The binder covers a surface of a DUF402 domain-containing protein from Paenibacillus where helices lie beside short stretches of strand and several loops. It is an antibody Fv, with heavy and light chains each numbered sequentially. All structures and binding effects here come from calculation, not experiment.

Target sequence: MKQKIANRPHWSRIVQKRYYQRNVNDDVFEGYVSFLCLDKVREPLFVQYAEERICIAADGYTWLMLFPANRHHSITVMLDTQDQVLQWYFDIIKHMELNDEGVPVIHDLYLDLVLLPGGSYHILDEEELQEALDNGTIGTEDYEMAVQELESVRQSIENGNNPYVLHVQKYVELLRECRSI

Starting binder: VH: DVQLQESGPSLVKPSQTLSLTCSVTGDSSRSGLWSWIRKFPGNRLEYMGYVIFERFVNYNPSLKSRISITRDTSKNQYYLDLNSVTTEDTATYYCANELDGYWGQGTLVTVSA VL: DIVLTQSPATLSVTPGNSVSLSCRASQSVGSLLHWYQQKSHESPRLLIKYAEFRNSGIPSRFRGRGRGTRFRLSINSVETEDFGMYFCQQLKSNPFTFGGGTKLEIK

Computed backbone of the complex, before any changes:
Amino acid sequence: MKQKIANRPHWSRIVQKRYYQRNVNDDVFEGYVSFLCLDKVREPLFVQYAEERICIAADGYTWLMLFPANRHHSITVMLDTQDQVLQWYFDIIKHMELNDEGVPVIHDLYLDLVLLPGGSYHILDEEELQEALDNGTIGTEDYEMAVQELESVRQSIENGNNPYVLHVQKYVELLRECRSI
Amino acid sequence: DVQLQESGPSLVKPSQTLSLTCSVTGDSSRSGLWSWIRKFPGNRLEYMGYVIFERFVNYNPSLKSRISITRDTSKNQYYLDLNSVTTEDTATYYCANELDGYWGQGTLVTVSA
Amino acid sequence: DIVLTQSPATLSVTPGNSVSLSCRASQSVGSLLHWYQQKSHESPRLLIKYAEFRNSGIPSRFRGRGRGTRFRLSINSVETEDFGMYFCQQLKSNPFTFGGGTKLEIK
Repeated sequence: MKQKIANRPHWSRIVQKRYYQRNVNDDVFEGYVSFLCLDKVREPLFVQYAEERICIAADGYTWLMLFPANRHHSITVMLDTQDQVLQWYFDIIKHMELNDEGVPVIHDLYLDLVLLPGGSYHILDEEELQEALDNGTIGTEDYEMAVQELESVRQSIENGNNPYVLHVQKYVELLRECRSI
Repeated sequence: DVQLQESGPSLVKPSQTLSLTCSVTGDSSRSGLWSWIRKFPGNRLEYMGYVIFERFVNYNPSLKSRISITRDTSKNQYYLDLNSVTTEDTATYYCANELDGYWGQGTLVTVSA
Repeated sequence: DIVLTQSPATLSVTPGNSVSLSCRASQSVGSLLHWYQQKSHESPRLLIKYAEFRNSGIPSRFRGRGRGTRFRLSINSVETEDFGMYFCQQLKSNPFTFGGGTKLEIK
């Protein structure tokens, strides 16, 4: 089961970064907000979703991460140099915890949903989840939880009421405040 | 910057469908809510509903049986249809991307026989 | 529907003095509350986002605070262009309701 650490300490692409973190308890969620400012990268990172190619990491980009406590998802919002959203990346997770330095760590359950600003979305890595079940890396309970959580996220997007999409600008404002200090 | 402008009839008869167009200029790739809001005589504002990303809608439950909000990206426009209007639907109608602070000028629609 | 109650309904002030406008929600909206100004024959103007963040171009004499059910908009040293209607809007749940407004007028 793969782990992801919010400040990306082992990501060699990042040459220079700043990291900010806040505990939040608001009406959107309770948990942590992290901002990973990619001040300098070795080379830009592009991803391909069907007919769309998107740069998700480059000099001056920011990864805004939302870590709801006691939920089975986390969200990474990639922002360009003008703080415009490039994508929402939903990770389906078993749980989130803090490491010894107080940094959020997620335990990934393979499934991901990527939402693009034009409204198209893509479900990723369904085959990896099925393989993990088939080879015994995860049990039936983890498999069913991951599928159920993904469907809940998908429904909130289709219903137009996903709170992380609706209120992303709240956290962009918080980022701007953090950078000005 | 984004600019919004409402267009459509200023007078509609009871029981007809009120149809308004919002024309958007500037950077229309913004992630946000494309909303319709109306102001009644007496300064009461009512949120009518929104479309997000041209496809996902959410309506005020009090209007849900009568309202439709749609978007046409090729024309950079979005639309309000309100069916079966009565004189109580007389209001100034605004289109807005209100989370980013962009509002149209508003258009007064009178529903009268 | 979440009900927003604004008080006072009318507030008379001499330019140069400071005022505070109140917005109370019928249930918690966290920080999901915006403040607008609307002058006669104009569209609403967004002043404060998410209870506390001034929108671009808004003078620093406008300040928002509050969380949960109780919110305030302060205007330090009111200027003549500040007279008009002020509305709050909650963004927690559809429909995103507005308060009834406070009229700020010259004393």

Binder residues are marked heavy or light, and all others belong to the target. Each variant is built on and compared with the parent, the best design up to that point.

## Variant 1: heavy Asp100

Heavy Asp100→Thr replaces a CDR-H3 residue that only grazes the target's Gln169. The mutation is predicted to leave binding essentially as it is, and the parent stays. Threonine finds no lasting contact, although heavy Ile52 now meets Gly160 and heavy Phe56 meets Tyr121. The aspartate probably contributes little.

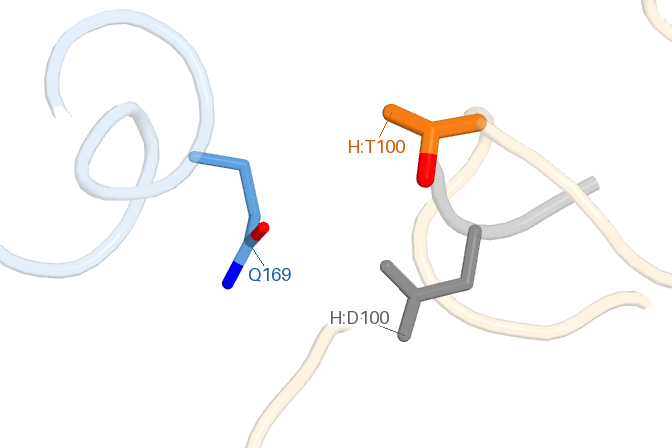
Heavy Asp100→Thr beside Gln169, with the old side chain gray, the new one orange and target residues blue. In every panel, a dashed line is a polar contact in that particular model; the description keeps to bonds found in a majority of the models.

## Variant 2: heavy Ile52

Heavy Ile52→Leu alters a CDR-H2 side chain that brushes Gly160, Val165 and Leu166. After this mutation, the binder is expected to bind more tightly, and the variant becomes the parent. Leucine settles against Gly160, perhaps because branching farther from the backbone fits this spot better. Light Ser28 also gains a hydrogen bond to Asp27, while heavy Ser31 and heavy Arg55 stop packing against Trp88 and Gly119, respectively.

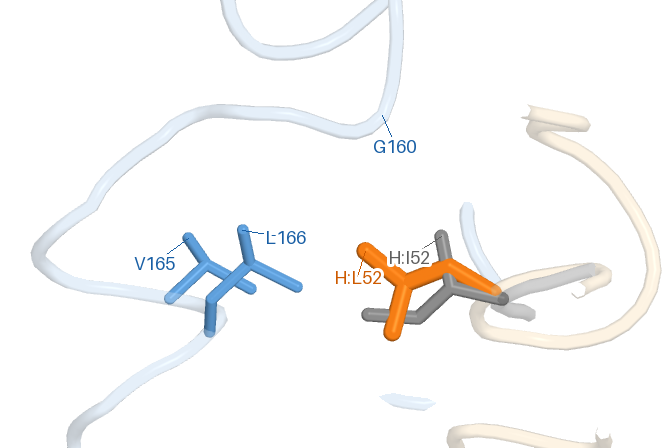
Heavy Ile52→Leu with target Gly160, Val165 and Leu166.

## Variant 3: heavy Phe53

Heavy Phe53→Tyr adds a hydroxyl to a CDR-H2 ring that rests on Trp88, Pro117, Gly119 and Val165. According to the prediction, the variant binds much like the parent, which is retained. Tyrosine keeps these contacts except Gly119, where heavy Arg55 packs again, and heavy Leu52 reaches Val165 and Leu166. The largely nonpolar patch seems to tolerate the hydroxyl without rewarding it.

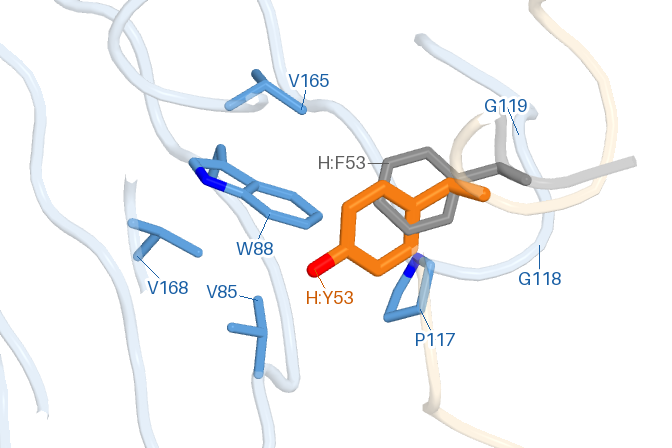
Heavy Phe53→Tyr among target residues including Trp88, Pro117, Gly119 and Val165.

## Variant 4: light Phe96

Light Phe96→Trp enlarges a CDR-L3 residue with no stable hold on the target. The variant's affinity is estimated to be higher than the parent's, and the mutation is carried forward. Tryptophan lies against Leu166, suggesting that the larger ring spans a gap to this hydrophobic side chain. Light Tyr50 also shifts from Gln169 to pack and hydrogen-bond with His167, while the bond from light Ser28 to Asp27 disappears.

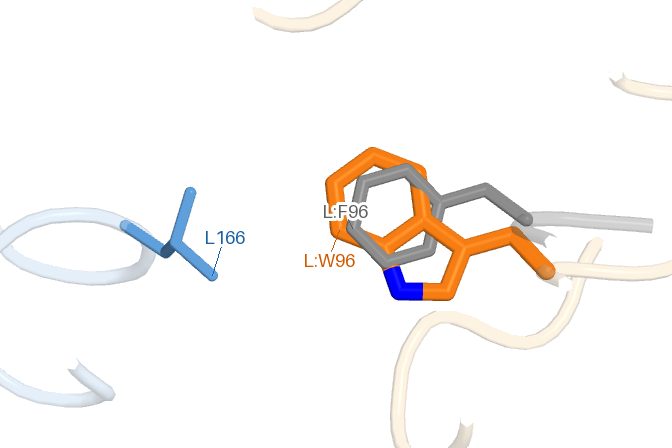
Light Phe96→Trp next to target Leu166.

## Variant 5: light Leu32

Light Leu32→Lys puts a charge in CDR-L1, where leucine lies against Asp27, Val28 and His167. Introducing it brings a predicted decline in binding, so leucine stays. Lysine forms a salt bridge with Asp27 and keeps His167, but leaves Val28. Elsewhere, heavy Phe53 gains Leu115 and light Phe53 gains Leu174, but light Trp96 parts from Leu166 and heavy Asn58 loses its hydrogen bond to the Asn159 backbone. These losses may outweigh an ion pair that must compete with water.

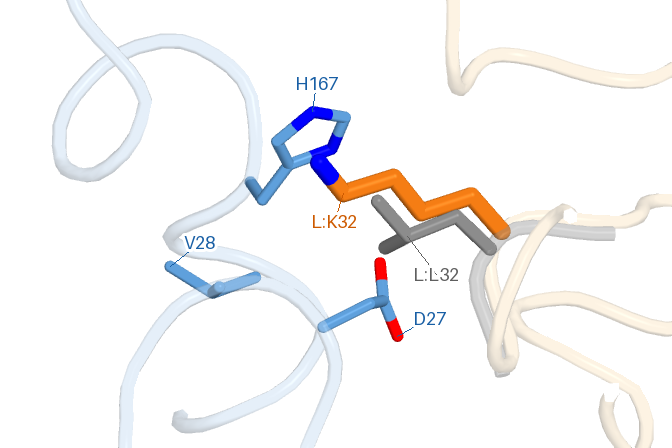
Light Leu32→Lys with target Asp27, Val28 and His167.

## Variant 6: heavy Phe56

Heavy Phe56→Ile removes a CDR-H2 ring in contact with Gly119, Tyr121, Ile157 and Glu158. In this variant, modelled recognition of the target is poorer, and the parent stands. Isoleucine reaches only Ile157, and neighbouring heavy Arg55 loses its hydrogen bond to the Gly119 backbone. A broad ring is apparently needed to bridge strand and helix here.

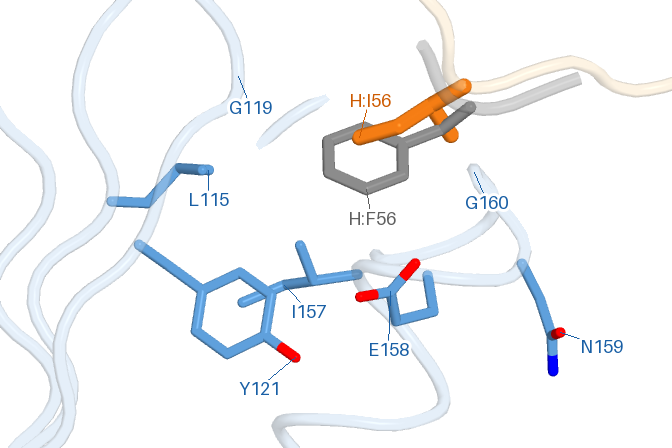
Heavy Phe56→Ile among target residues including Gly119, Tyr121, Ile157 and Glu158.

## Variant 7: light Trp96

Light Trp96→Val shrinks the side chain that rests on Leu166. The mutation is predicted to weaken binding, so tryptophan is kept. Valine makes no steady contact, and light Tyr50 slips from His167 back to Gln169. Phenylalanine also fell short of Leu166, which suggests that this position needs reach as well as hydrophobicity.

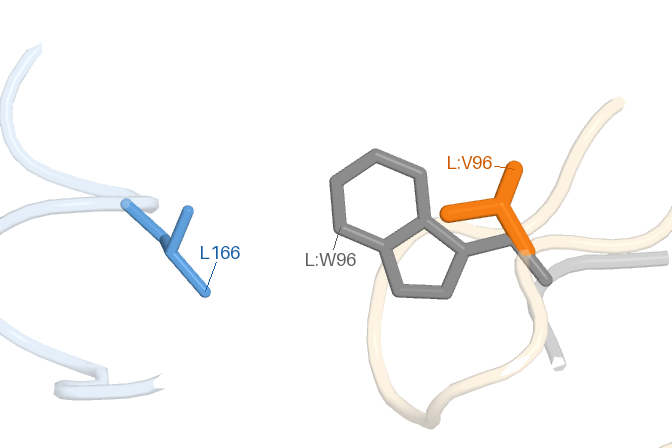
Light Trp96→Val next to target Leu166.

## Variant 8: light Leu32

Light Leu32→Ser places a small polar group where leucine meets Asp27, Val28 and His167. After this mutation, the binder is expected to bind about as before, and the parent is unchanged. Serine trades the packing for a hydrogen bond to Asp27. Leucine thus appears replaceable, and the trouble with lysine more plausibly lies in its length or charge than in the loss of Val28.

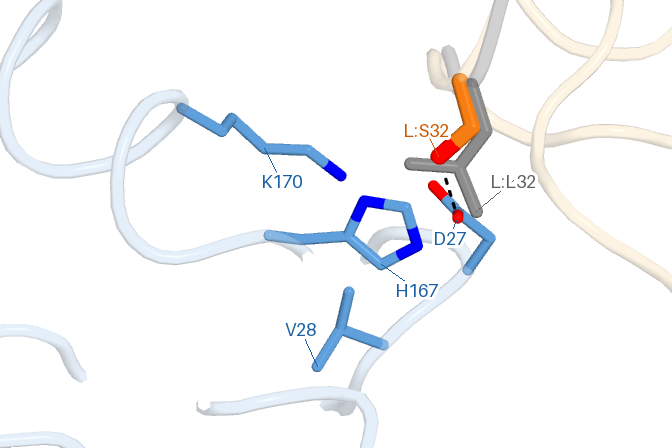
Light Leu32→Ser with target Asp27, Val28, His167 and Lys170.

## Variant 9: light Tyr50

Light Tyr50→Asp replaces a CDR-L2 residue that packs against His167 and Lys170 and hydrogen-bonds to His167. According to the prediction, the variant binds far worse than the parent, and it is set aside. Aspartate still touches Lys170 but forms no salt bridge with it, and His167 is lost. A short carboxylate probably cannot stand in for the ring's surface and far-reaching hydroxyl.

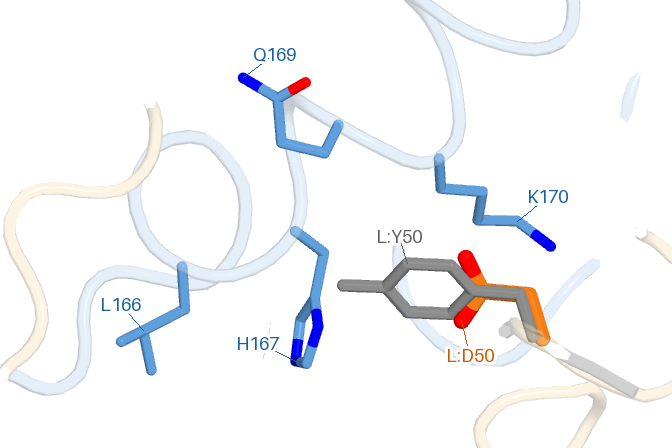
Light Tyr50→Asp with target Leu166, His167, Gln169 and Lys170.

## Variant 10: heavy Leu52

Heavy Leu52→Phe enlarges the residue that sits on Gly160. The variant's affinity is estimated to be lower than the parent's, so leucine remains. The ring packs against Val165 and Leu166 instead, while heavy Phe56 loses Tyr121, heavy Asn58 loses its bond to Asn159 and light Trp96 loses Leu166. Together with the isoleucine result, this suggests a space sensitive to shape, where extra bulk unsettles other contacts.

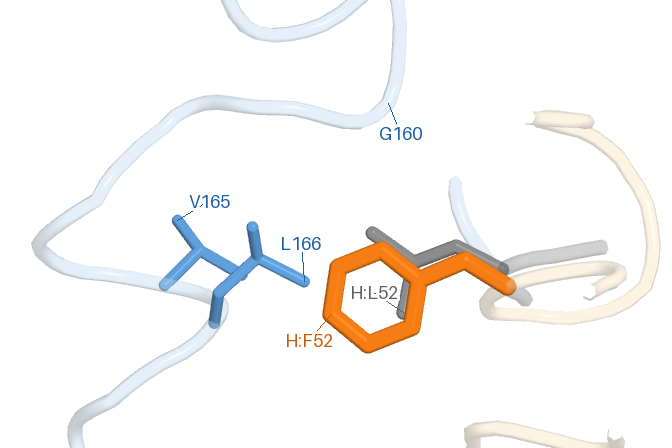
Heavy Leu52→Phe with target Gly160, Val165 and Leu166.

## Variant 11: heavy Leu33

Heavy Leu33→Asn makes polar a CDR-H1 residue that only skims Leu166 in the parent. Introducing it gives a computed drop in binding, and it is not kept. Asparagine has no steady partner, and heavy Arg30 stops packing against Gln84. The contacts explain this only weakly, though leucine may help maintain a nonpolar setting around Leu166.

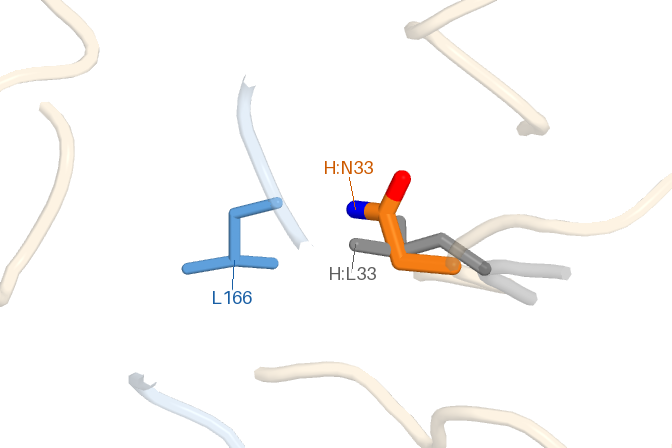
Heavy Leu33→Asn next to target Leu166.

## Variant 12: heavy Tyr50

Heavy Tyr50→Asn shortens a CDR-H2 residue that lies on Leu166 and hydrogen-bonds to the Gly160 backbone. In this variant, predicted recognition is poorer than in the parent, which stays. Asparagine makes neither contact, presumably because it is too short. Heavy Phe56 also loses Tyr121 and heavy Asn58 its bond to Asn159, while light Tyr50 picks up Gln169.

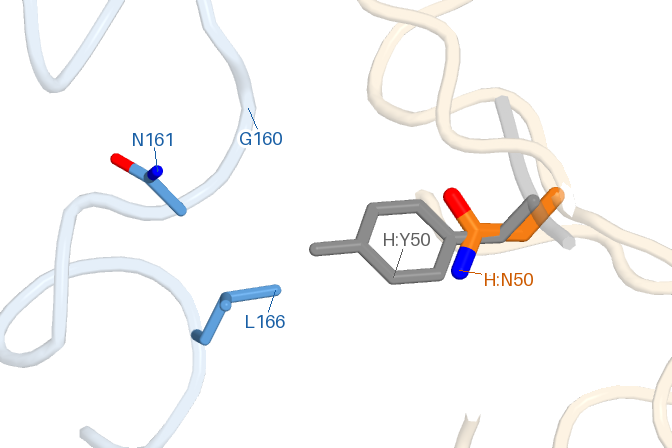
Heavy Tyr50→Asn with target Gly160, Asn161 and Leu166.

## Variant 13: heavy Ser29

Heavy Ser29→Gly removes a CDR-H1 side chain that has no regular contact with the target. The mutation is predicted to leave binding about the same, and serine is retained. Glycine makes no contact either, and any added loop flexibility seems to matter little.

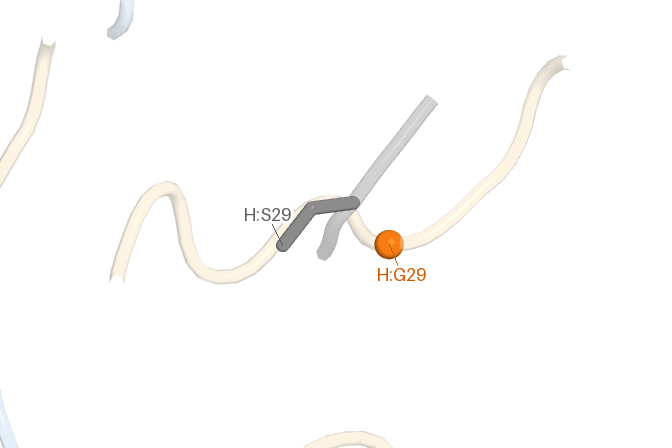
Heavy Ser29→Gly, with no target residue near enough to be drawn.

## Variant 14: heavy Arg30

Heavy Arg30→Ser replaces a CDR-H1 arginine that hydrogen-bonds to the backbones of Gln82 and Asp83, packs against Gln84 and lies near the positively charged Arg176. After this mutation, the binder is expected to bind much as before, and the parent is kept. Serine merely grazes Gln84 and Gln169. Relief of the repulsion from Arg176 may offset the lost bonds, or those bonds may be worth little.

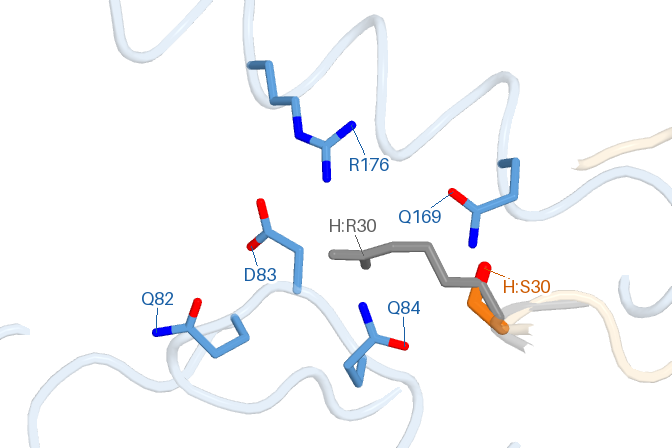
Heavy Arg30→Ser with target Gln82, Asp83, Gln84, Gln169 and Arg176.

## Variant 15: light Tyr50

Light Tyr50→Val puts a small nonpolar residue in place of the ring that engages His167 and Lys170. According to the prediction, the variant binds far worse, so tyrosine stays. Valine has no lasting contact, and the binder takes up a different pose. With both acidic and nonpolar short replacements faring so poorly, tyrosine appears to help fix the binder on this helix.

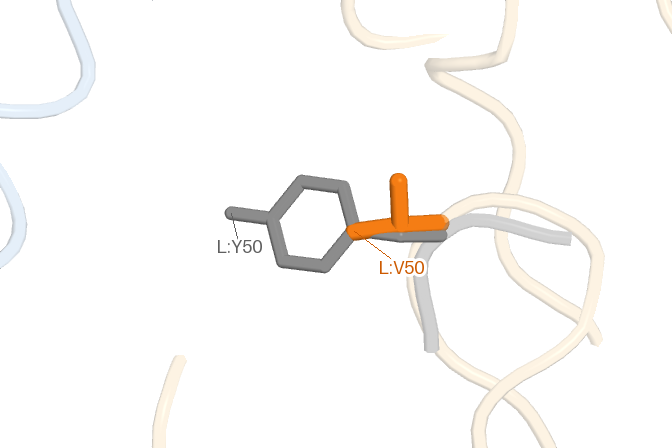
Light Tyr50→Val, with the old binder laid onto the new pose and no target residue near enough to be drawn.

## Variant 16: heavy Phe53

Heavy Phe53→Leu substitutes an aliphatic side chain for the ring on Trp88, Pro117, Gly119 and Val165. The variant's affinity is estimated to be higher than the parent's, and the mutation is adopted. Leucine gives up Gly119, keeps the rest and adds Leu115. Heavy Glu54 now meets Gly118, and heavy Leu52 reaches Val165 and Leu166. That last gain also accompanied tyrosine without benefit, so a closer fit of the compact leucine is the likelier explanation.

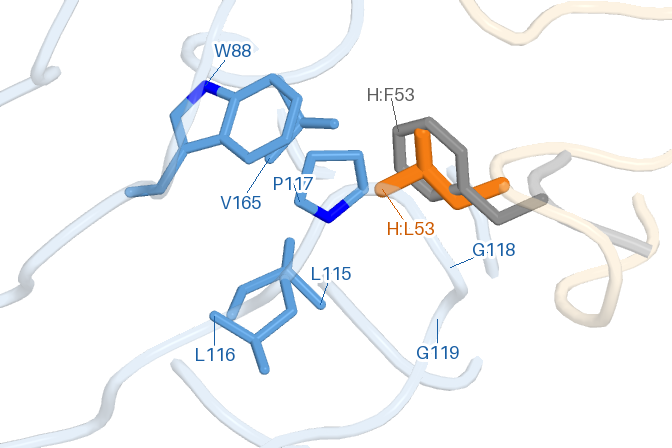
Heavy Phe53→Leu among target residues including Trp88, Leu115, Pro117, Gly119 and Val165.

## The final design

The best design carries heavy Ile52→Leu + heavy Phe53→Leu + light Phe96→Trp. It is predicted to bind far better than the starting binder, and its interface is modelled with confidence.

Final binder: VH: DVQLQESGPSLVKPSQTLSLTCSVTGDSSRSGLWSWIRKFPGNRLEYMGYVLLERFVNYNPSLKSRISITRDTSKNQYYLDLNSVTTEDTATYYCANELDGYWGQGTLVTVSA VL: DIVLTQSPATLSVTPGNSVSLSCRASQSVGSLLHWYQQKSHESPRLLIKYAEFRNSGIPSRFRGRGRGTRFRLSINSVETEDFGMYFCQQLKSNPWTFGGGTKLEIK

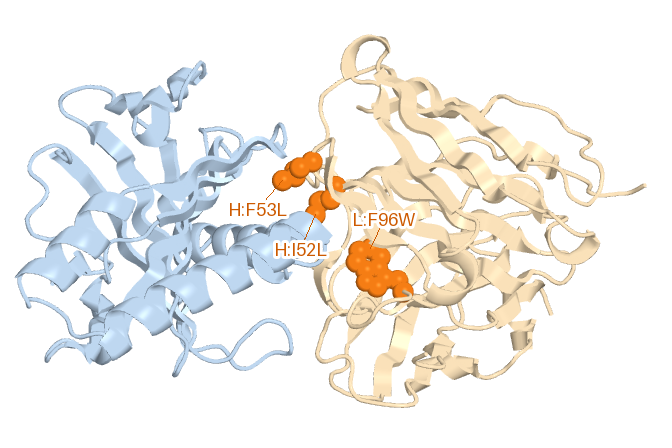
The whole final complex, with the target pale blue, the binder pale orange and side chains that differ from the start as orange spheres.

## What the target favors

The predictions favor nonpolar cover around the target's Val165 and Leu166, matched to the available space. That means leucine at heavy 33, heavy 52 and heavy 53, the last also reaching Trp88, Leu115 and Pro117, and tryptophan at light 96.

Aromatic residues are favored at the other main supports. Light Tyr50, the position most sensitive to the replacements tried, holds His167 and Lys170. Heavy Tyr50 links Leu166 with the Gly160 backbone, and heavy Phe56 spans Tyr121 and Ile157. Salt bridges from heavy Arg55 to Glu158 and from light Lys49 to Glu173 persist in the final model, but neither was tested directly.

Heavy 29, heavy 30, heavy 100 and light 32 each accept a small replacement with little predicted effect. The predictions argue against shortening the supporting aromatics, placing phenylalanine at heavy 52 or asparagine at heavy 33, and adding lysine at light 32, even though it pairs with Asp27.